# Designing a minibinder against a BsuPI domain protein

The target is an intracellular proteinase inhibitor BsuPI domain-containing protein from Actinomycetota, possibly just one domain of it. The site spans several strands and neighbouring loops, mixing aromatic, aliphatic and charged side chains.

Target sequence: MSGQPPDEVPSASGVEAFDGFDLQVMTDRTVYAPTQTVRISVTAANQGPRFVEHHYPGWQRYILSVRDERHREVAIDELDRTASTMAVDRWLPGQIAIWPSYWSQHRGPLVPAWSDEPPGPRAEPGRYRIRVDWLGREPGSRMRLAEAWSPFFELT

Starting 65-residue minibinder: GARATPEQIEIAFSLAEIINKLFKESGGKDFDFEEEVAKNLSPEQQELLKQPEELSEKLKQLIKR

Predicted structure:
């Protein structure tokens, strides 16, 4: 099942709830100067009263991408296709996890802060959002995979 | 319901920055993630590292280069 029509996204709340589980994506500012790193937080929480078990195809819990106003992919932290071992998380009621990430404002693959890889070109000034596609699924679930979007932020 | 507070989010970024700095200072060689965590992070910060292992695995992959 597809999530949204190509030109529409959920509200700018930054939170997506599914089956008692919350996924939230935020940036640390709403406006960035050309050299400022964009700090991105991804938060997952079991808001329900029951144990939740999620299975993943590899070590990654989500795919993170930067999208422009037309939802076109500008940058992505792509799936590591060399991973072969499935992962399992068990979420106790009320358990929270927080993942910090960084975007340098450059197009293409997200490059870790410690990498010497040369960056792609800088993204043009304009409005952007972070999209997170959650990879976890309950065993036997028919629930669609969740996606969450940060509020808009601006590059100057 | 249970949501990350602004304070918890800032702690997570502080952890990432500490780990990145420690990795860079080691030159990447002989970096022992568990030892550096035990030496340099408070018990509260260490509790936050019990979240699912995505950050830890990305760091370990780079260390194995």
């Amino acid at each position: 099942m597809s999530g949204q029509p190509p030109d529409e996204v959920p509200s700018a709340s930054g939170v997506e709830a599914f089956d008692g589980f919350d996924l939230q994506v935020m940036t640390d500012r709403t406006v960035y100067a050309p050299t400022q790193t964009v700090r991105i937080s991804v938060t997952a929480a079991n808001q329900g009263p029951r144990f939740v078990e999620h299975h993943y195809p590899g070590w990654q819990r989500y795919i993170l991408s930067v999208r422009d106003e037309r939802h076109r992919e500008v940058a992505i932290d792509e799936l590591d296709r060399t991973a072969s071992t499935m992962a399992v998380d068990r979420w106790l009621p009320g358990q929270i996890a927080i993942w910090p990430s960084y975007w340098s404002q450059h197009r293409g693959p997200l490059v870790p802060a410690w990498s010497d890889e040369p960056p792609g070109p800088r993204a043009e000034p304009g409005r952007y959002r972070i999209r997170v596609d959650w990879l976890g699924r309950e065993p036997g679930s028919r629930m669609r995979l969740a996606e969450a979007w940060s509020p808009f932020f601006e590059l100057t | 319901g249970a949501r990350a507070t602004p304070e918890q989010i800032e702690i997570a970024f502080s952890l990432a920055e500490i780990i990145n700095k420690l990795f860079k200072e080691s030159g990447g060689k002989d970096f022992d993630f568990e030892e550096e965590v035990a030496k340099n992070l408070s018990p509260e910060q260490q509790e936050l590292l019990k979240q699912p292992e995505e950050l830890s695995e990305k760091l370990k992959q780079l260390i194995k280069r």

All structures and outcomes here come from computational prediction of the interface, not from measurement. Each variant mutates the binder and is compared with the baseline, the best design so far.

## R3K and F13V

Binder Arg3 touches target Val15 and pairs with Asp22, while binder Phe13 rests against target Arg39, Ile40, Ser41, Pro100 and Tyr102. What do lysine and valine do?

Result: Predicted affinity falls sharply, and no reliable pose emerges. Losing the broadly packed ring is a plausible cause, though neither mutation is isolated.

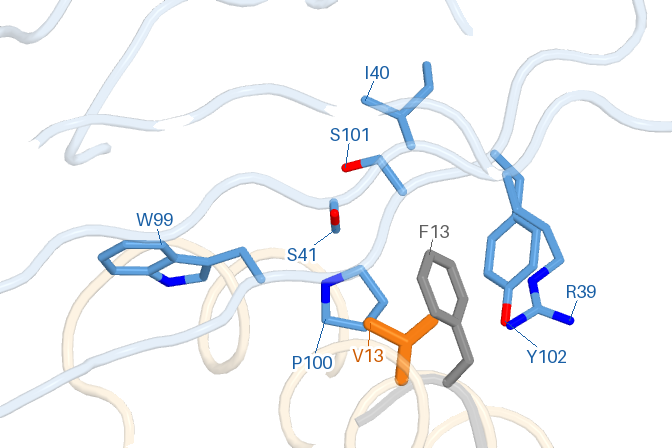
F13V overlaid on the baseline pose near target Arg39, Pro100 and Tyr102, with the old side chain gray, the new one orange and target residues blue. Only one of the repeated predictions is pictured each time, with dashes for its possible hydrogen bonds; a bond that most other predictions lack is treated as absent in the text.

## F23Y and E53A

Binder Phe23 leans on target Trp114, and binder Glu53 has no steady partner. Does adding a hydroxyl to one and trimming the other matter?

Result: The prediction is essentially unchanged. Tyrosine keeps the Trp114 contact and alanine makes none, suggesting that either ring serves at position 23.

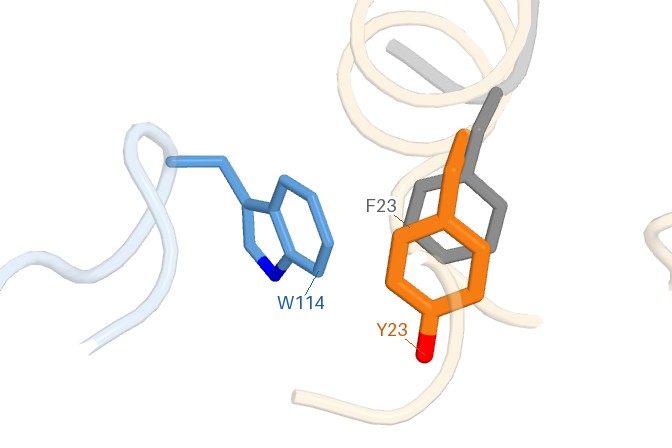
F23Y beside target Trp114.

## F13S and P52Y

Binder Phe13 lies across the target's strands, and binder loop residue Pro52 meets target Trp91 and Ala97. How do serine and tyrosine fare?

Result: This variant comes out far behind in the prediction and cannot be placed with confidence. Serine probably cannot replace the ring's packing, although tyrosine may contribute.

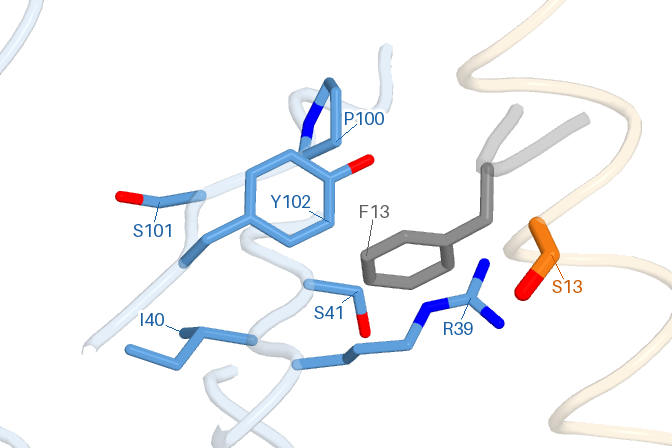
F13S near target Arg39, Pro100 and Tyr102.

## A4V and K24I

Binder Ala4 sits against target Thr43 and Ile98, and binder Lys24 against target Trp114. What happens with branched, nonpolar replacements?

Result: Predicted affinity falls. The pose is uncertain, so contacts cannot explain the loss or assign it to either mutation.

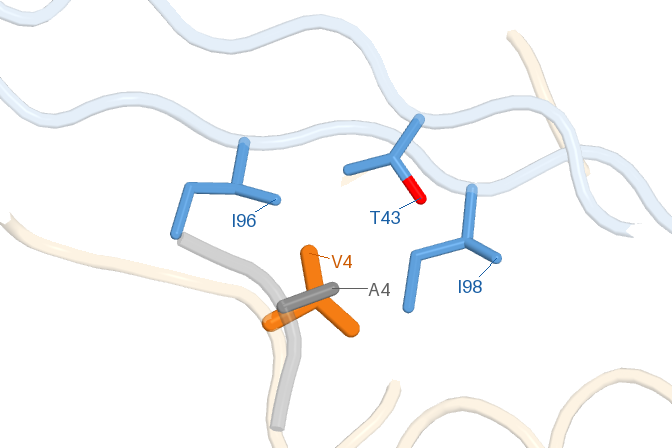
A4V near target Thr43, Ile96 and Ile98.

## A2S and E10R

Binder Ala2 touches target Gly94 and Ile96 and makes a backbone hydrogen bond to Gln47. Binder Glu10 forms a salt bridge with target Arg39. What follows from serine and arginine?

Result: The pair comes out behind in the prediction, without a dependable pose. Reversing the charge facing Arg39 may cause repulsion, but serine's share is unknown.

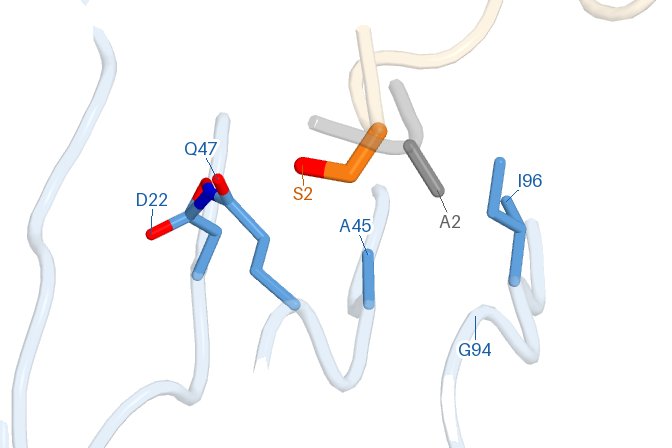
A2S near target Gln47, Gly94 and Ile96.

## A2V and Q51S

Binder Ala2 bonds to target Gln47, while binder Gln51 only grazes target Ala97, Ile98 and Trp99. How do valine and serine compare?

Result: Predicted affinity holds steady. Valine merely brushes Gln47, serine has no steady contact, and binder Asn20 gains a hydrogen bond to target Trp114, perhaps offsetting the losses.

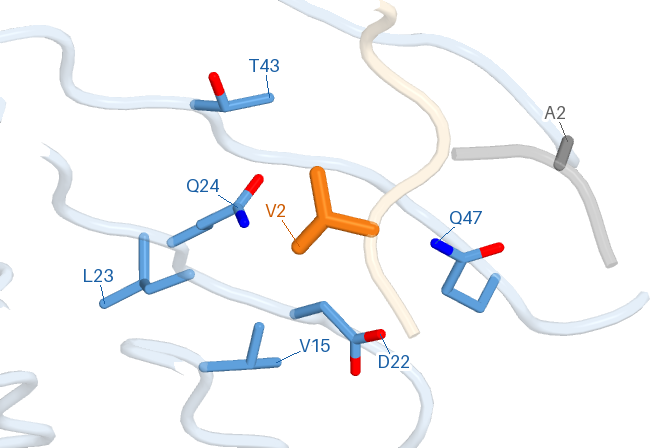
A2V, with the two binders overlaid, near target Asp22, Gln24 and Gln47.

## A4S and I9V

Binder Ala4 packs against target Thr43 and Ile98, and binder Ile9 skims target Ser41 and Ile98. What do an added hydroxyl and a shorter branch change?

Result: The variant draws level in the prediction, so the starting design remains the baseline. Serine keeps the packing and hydrogen-bonds to Thr43, while valine settles on Ser41. The pose shifts and binder Ala2 loses its bond to target Gln47, so gains and losses may cancel.

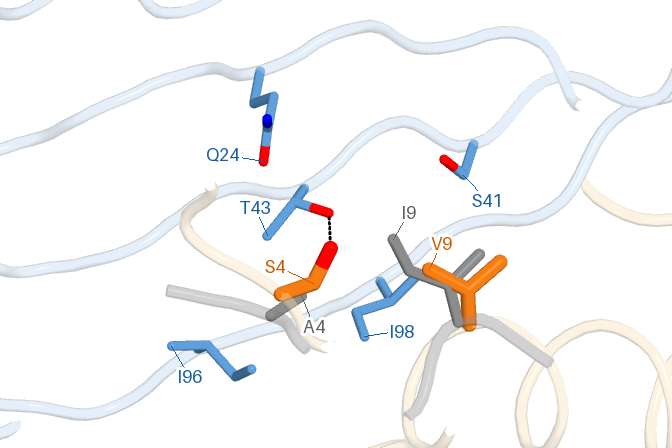
A4S and I9V near target Ser41, Thr43 and Ile98.

## N20F and K58H

Binder Asn20, in helix 1, hardly reaches target Tyr102, Ala113 and Trp114. Binder Lys58, in helix 4, lies on target Trp59 and pairs with Asp77. What is the effect of two rings?

Result: Predicted affinity rises sharply, and both mutations enter the baseline. Phenylalanine packs against Tyr102 and Trp114. Histidine trades lysine's partners for target Trp99 and Pro100, hydrogen-bonding to the latter's backbone. Both rings seem suited to this aromatic surface, though their contributions cannot be separated.

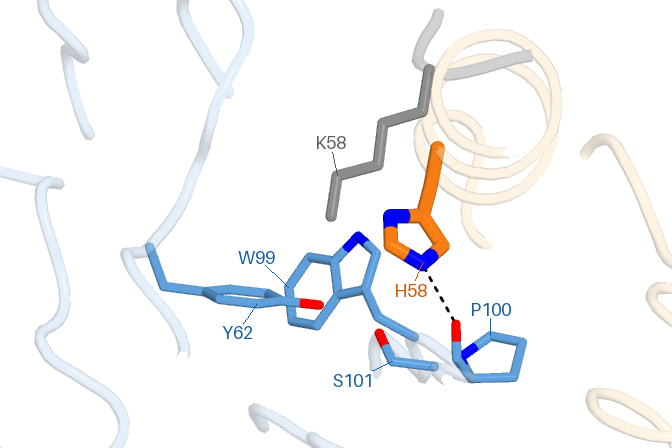
K58H, with the two binders overlaid, near target Trp99 and Pro100.

## Q61A

Binder Gln61, in helix 4, rests on target Trp59. Does shortening it matter?

Result: There is little change in predicted affinity, and glutamine stays. Alanine still reaches Trp59, suggesting that the amide adds little.

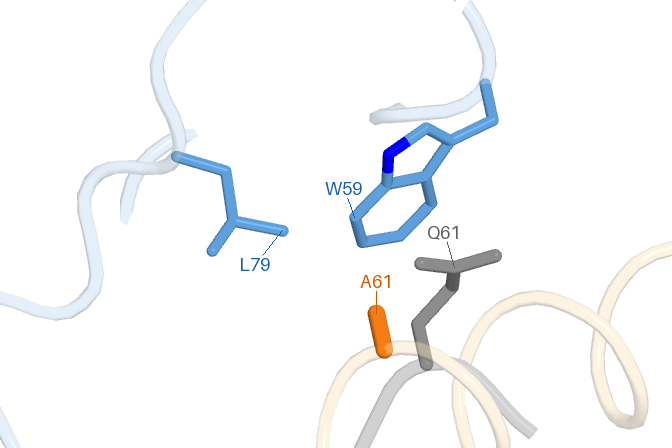
Q61A near target Trp59 and Leu79.

## R3K

Binder Arg3 packs against target Asp22 and forms a salt bridge with it. How does lysine perform alone?

Result: It ties with the baseline in the prediction and is not kept. Lysine makes no steady contact, so the bridge appears dispensable, which points toward F13V as the cause of the earlier loss.

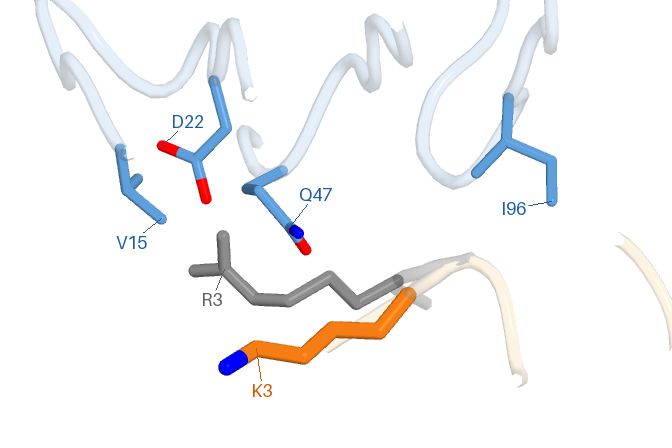
R3K near target Val15 and Asp22.

## F20W

Binder Phe20 contacts target Tyr102 and Trp114. What does a larger ring do?

Result: Predicted affinity falls steeply. Tryptophan keeps Trp114 but loses Tyr102, and binder Ile9, Pro52 and Glu54 each lose some packing. The bulkier ring probably fits poorly and disturbs the wider interface.

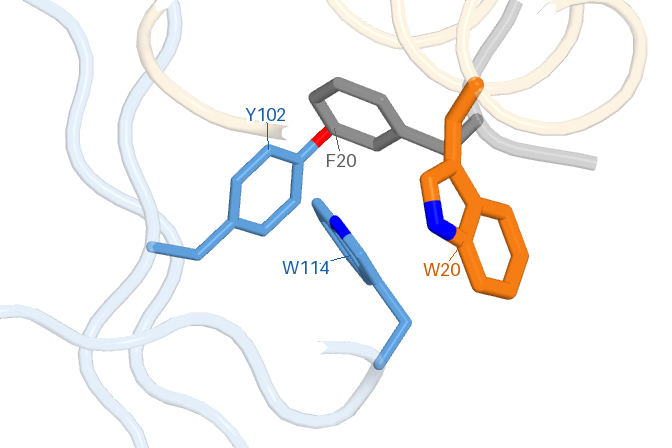
F20W beside target Tyr102 and Trp114.

## F13T and H58F

Binder Phe13 covers the patch around target Ser41 and Tyr102, while binder His58 touches target Trp99 and bonds to the Pro100 backbone. How do threonine and phenylalanine fare?

Result: The prediction puts them far behind, with no trustworthy pose. Threonine lacks the ring, and phenylalanine's side chain cannot make histidine's hydrogen bond. Either could be responsible.

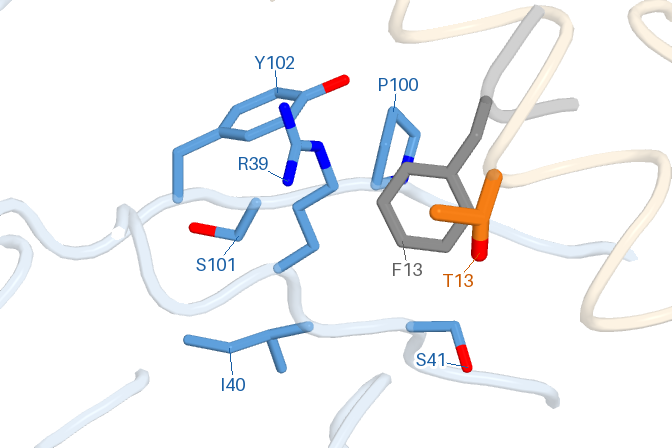
F13T near target Arg39, Pro100 and Tyr102.

## P52H

Binder Pro52, in the loop before helix 4, now rests on target Ala97. What happens with histidine?

Result: The variant comes out far ahead in the prediction and becomes the baseline. Histidine only grazes target Ile96, which hardly explains the gain. The effect may be indirect: binder Glu57 gains a salt bridge with target Arg61, and binder Glu54 no longer sits near the like charge of target Asp89.

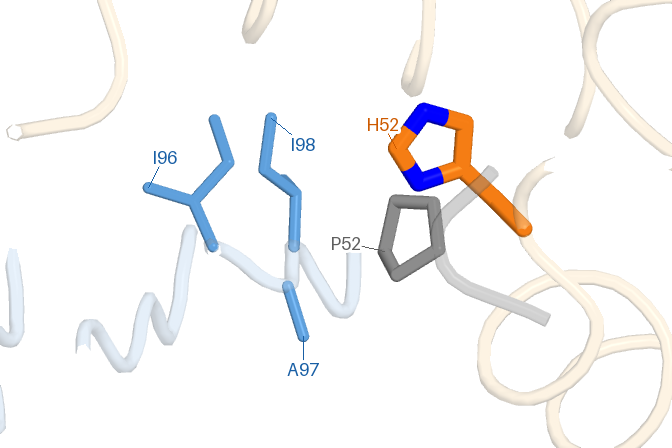
P52H near target Ile96, Ala97 and Ile98.

## E53P and L62E

Binder Glu53 has no steady partner, and binder Leu62 lightly touches target Pro100, Pro112 and Trp114. What do proline and glutamate do in helix 4?

Result: Predicted affinity rises, and both mutations carry forward. Binder Glu62 makes a backbone hydrogen bond to Trp114, despite approaching negatively charged target Asp77, and binder Lys24 gains a salt bridge with target Asp116. Proline has no steady contact but may stabilise the start of the helix. Neither mutation can take sole credit.

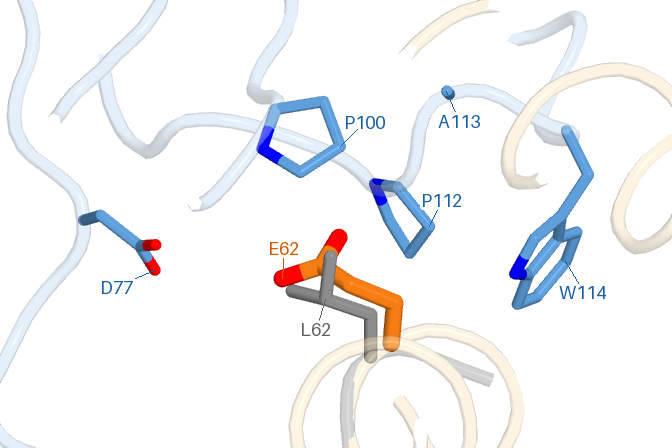
L62E near target Asp77, Pro112 and Trp114.

## G1L and E54G

Binder Gly1 brushes target Gln47, and binder Glu54 packs against target Ala97 and Trp99. What comes of adding one side chain and removing another?

Result: This pair falls behind in the prediction. Leucine rests on Gln47, but glycine makes only faint contacts, and binder His58 loses its packing on target Pro100. Glycine may loosen helix 4, although it is not tested alone.

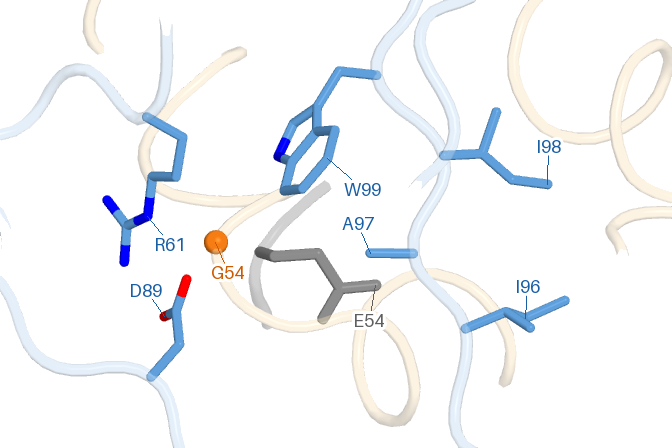
E54G near target Arg61, Ala97 and Trp99.

## R3Y and R65F

Binder Arg3 now skims target Gln47 and Ile96. Binder Arg65 pairs with target Asp77, bonds to the Leu110 backbone and touches Pro112. How do aromatic replacements compare?

Result: Predicted affinity falls despite new contacts. Tyrosine hydrogen-bonds to target Asp22, and phenylalanine lies against target Thr37, Tyr102 and Ala113. Losing the positive charge near Asp77 may outweigh these gains, but either mutation could be at fault.

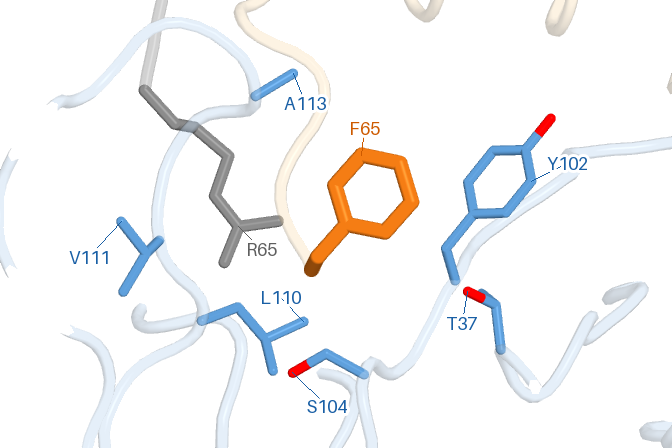
R65F, with the two binders overlaid, near target Thr37, Tyr102 and Ala113.

## Q61A on the current baseline

Binder Gln61 still touches target Trp59 but now neighbours binder Glu62. What does alanine do here?

Result: The prediction barely moves, and the baseline stands. Alanine again keeps the Trp59 contact, so a small side chain seems sufficient.

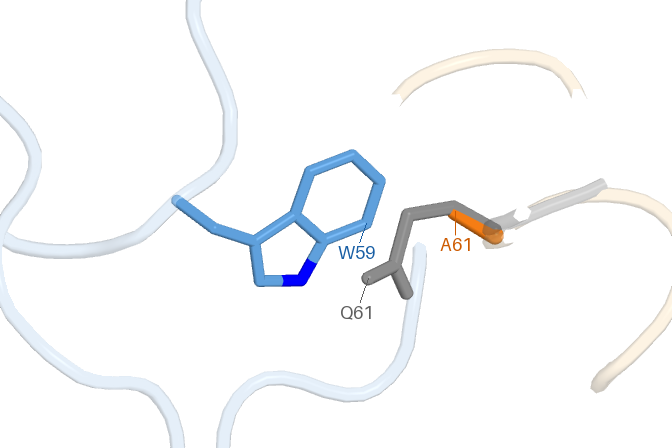
Q61A beside target Trp59.

## What this target wants from a binder

The best design carries N20F, P52H, E53P, K58H and L62E. It comes out far ahead of the start in the prediction, with a confidently modelled interface.

Final sequence: GARATPEQIEIAFSLAEIIFKLFKESGGKDFDFEEEVAKNLSPEQQELLKQHPELSEHLKQEIKR

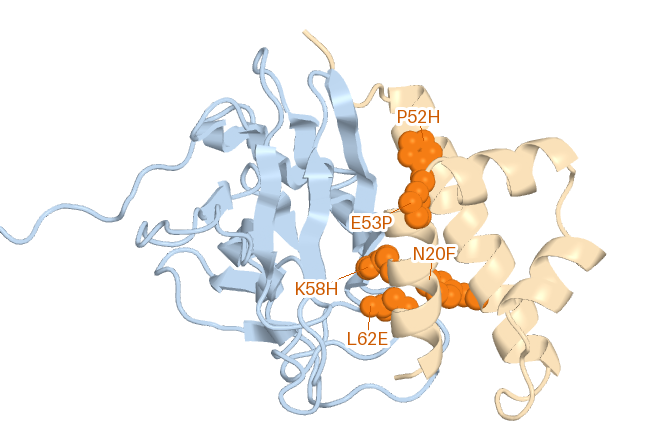
The whole final complex, with the target pale blue, the binder pale orange and side chains that differ from the start as orange spheres.

In binder helix 1, the predictions favor phenylalanine at 13 across the target's strands, phenylalanine at 20 against target Tyr102 and Trp114, and phenylalanine or tyrosine at 23. In and around helix 4, they favor histidine at 52, histidine at 58 against target Trp99 and Pro100, and the combination of Pro53 and Glu62. Complementary charges surround this core: binder Glu10 and Glu17 face target Arg39, while binder Lys24, Glu57 and Arg65 meet target Asp116, Arg61 and Asp77, respectively.

The predictions disfavor tryptophan at binder position 20. On evidence from paired mutations only, they also disfavor small residues at 13, charge reversal at 10, glycine at 54, and the combinations A4V with K24I and R3Y with R65F.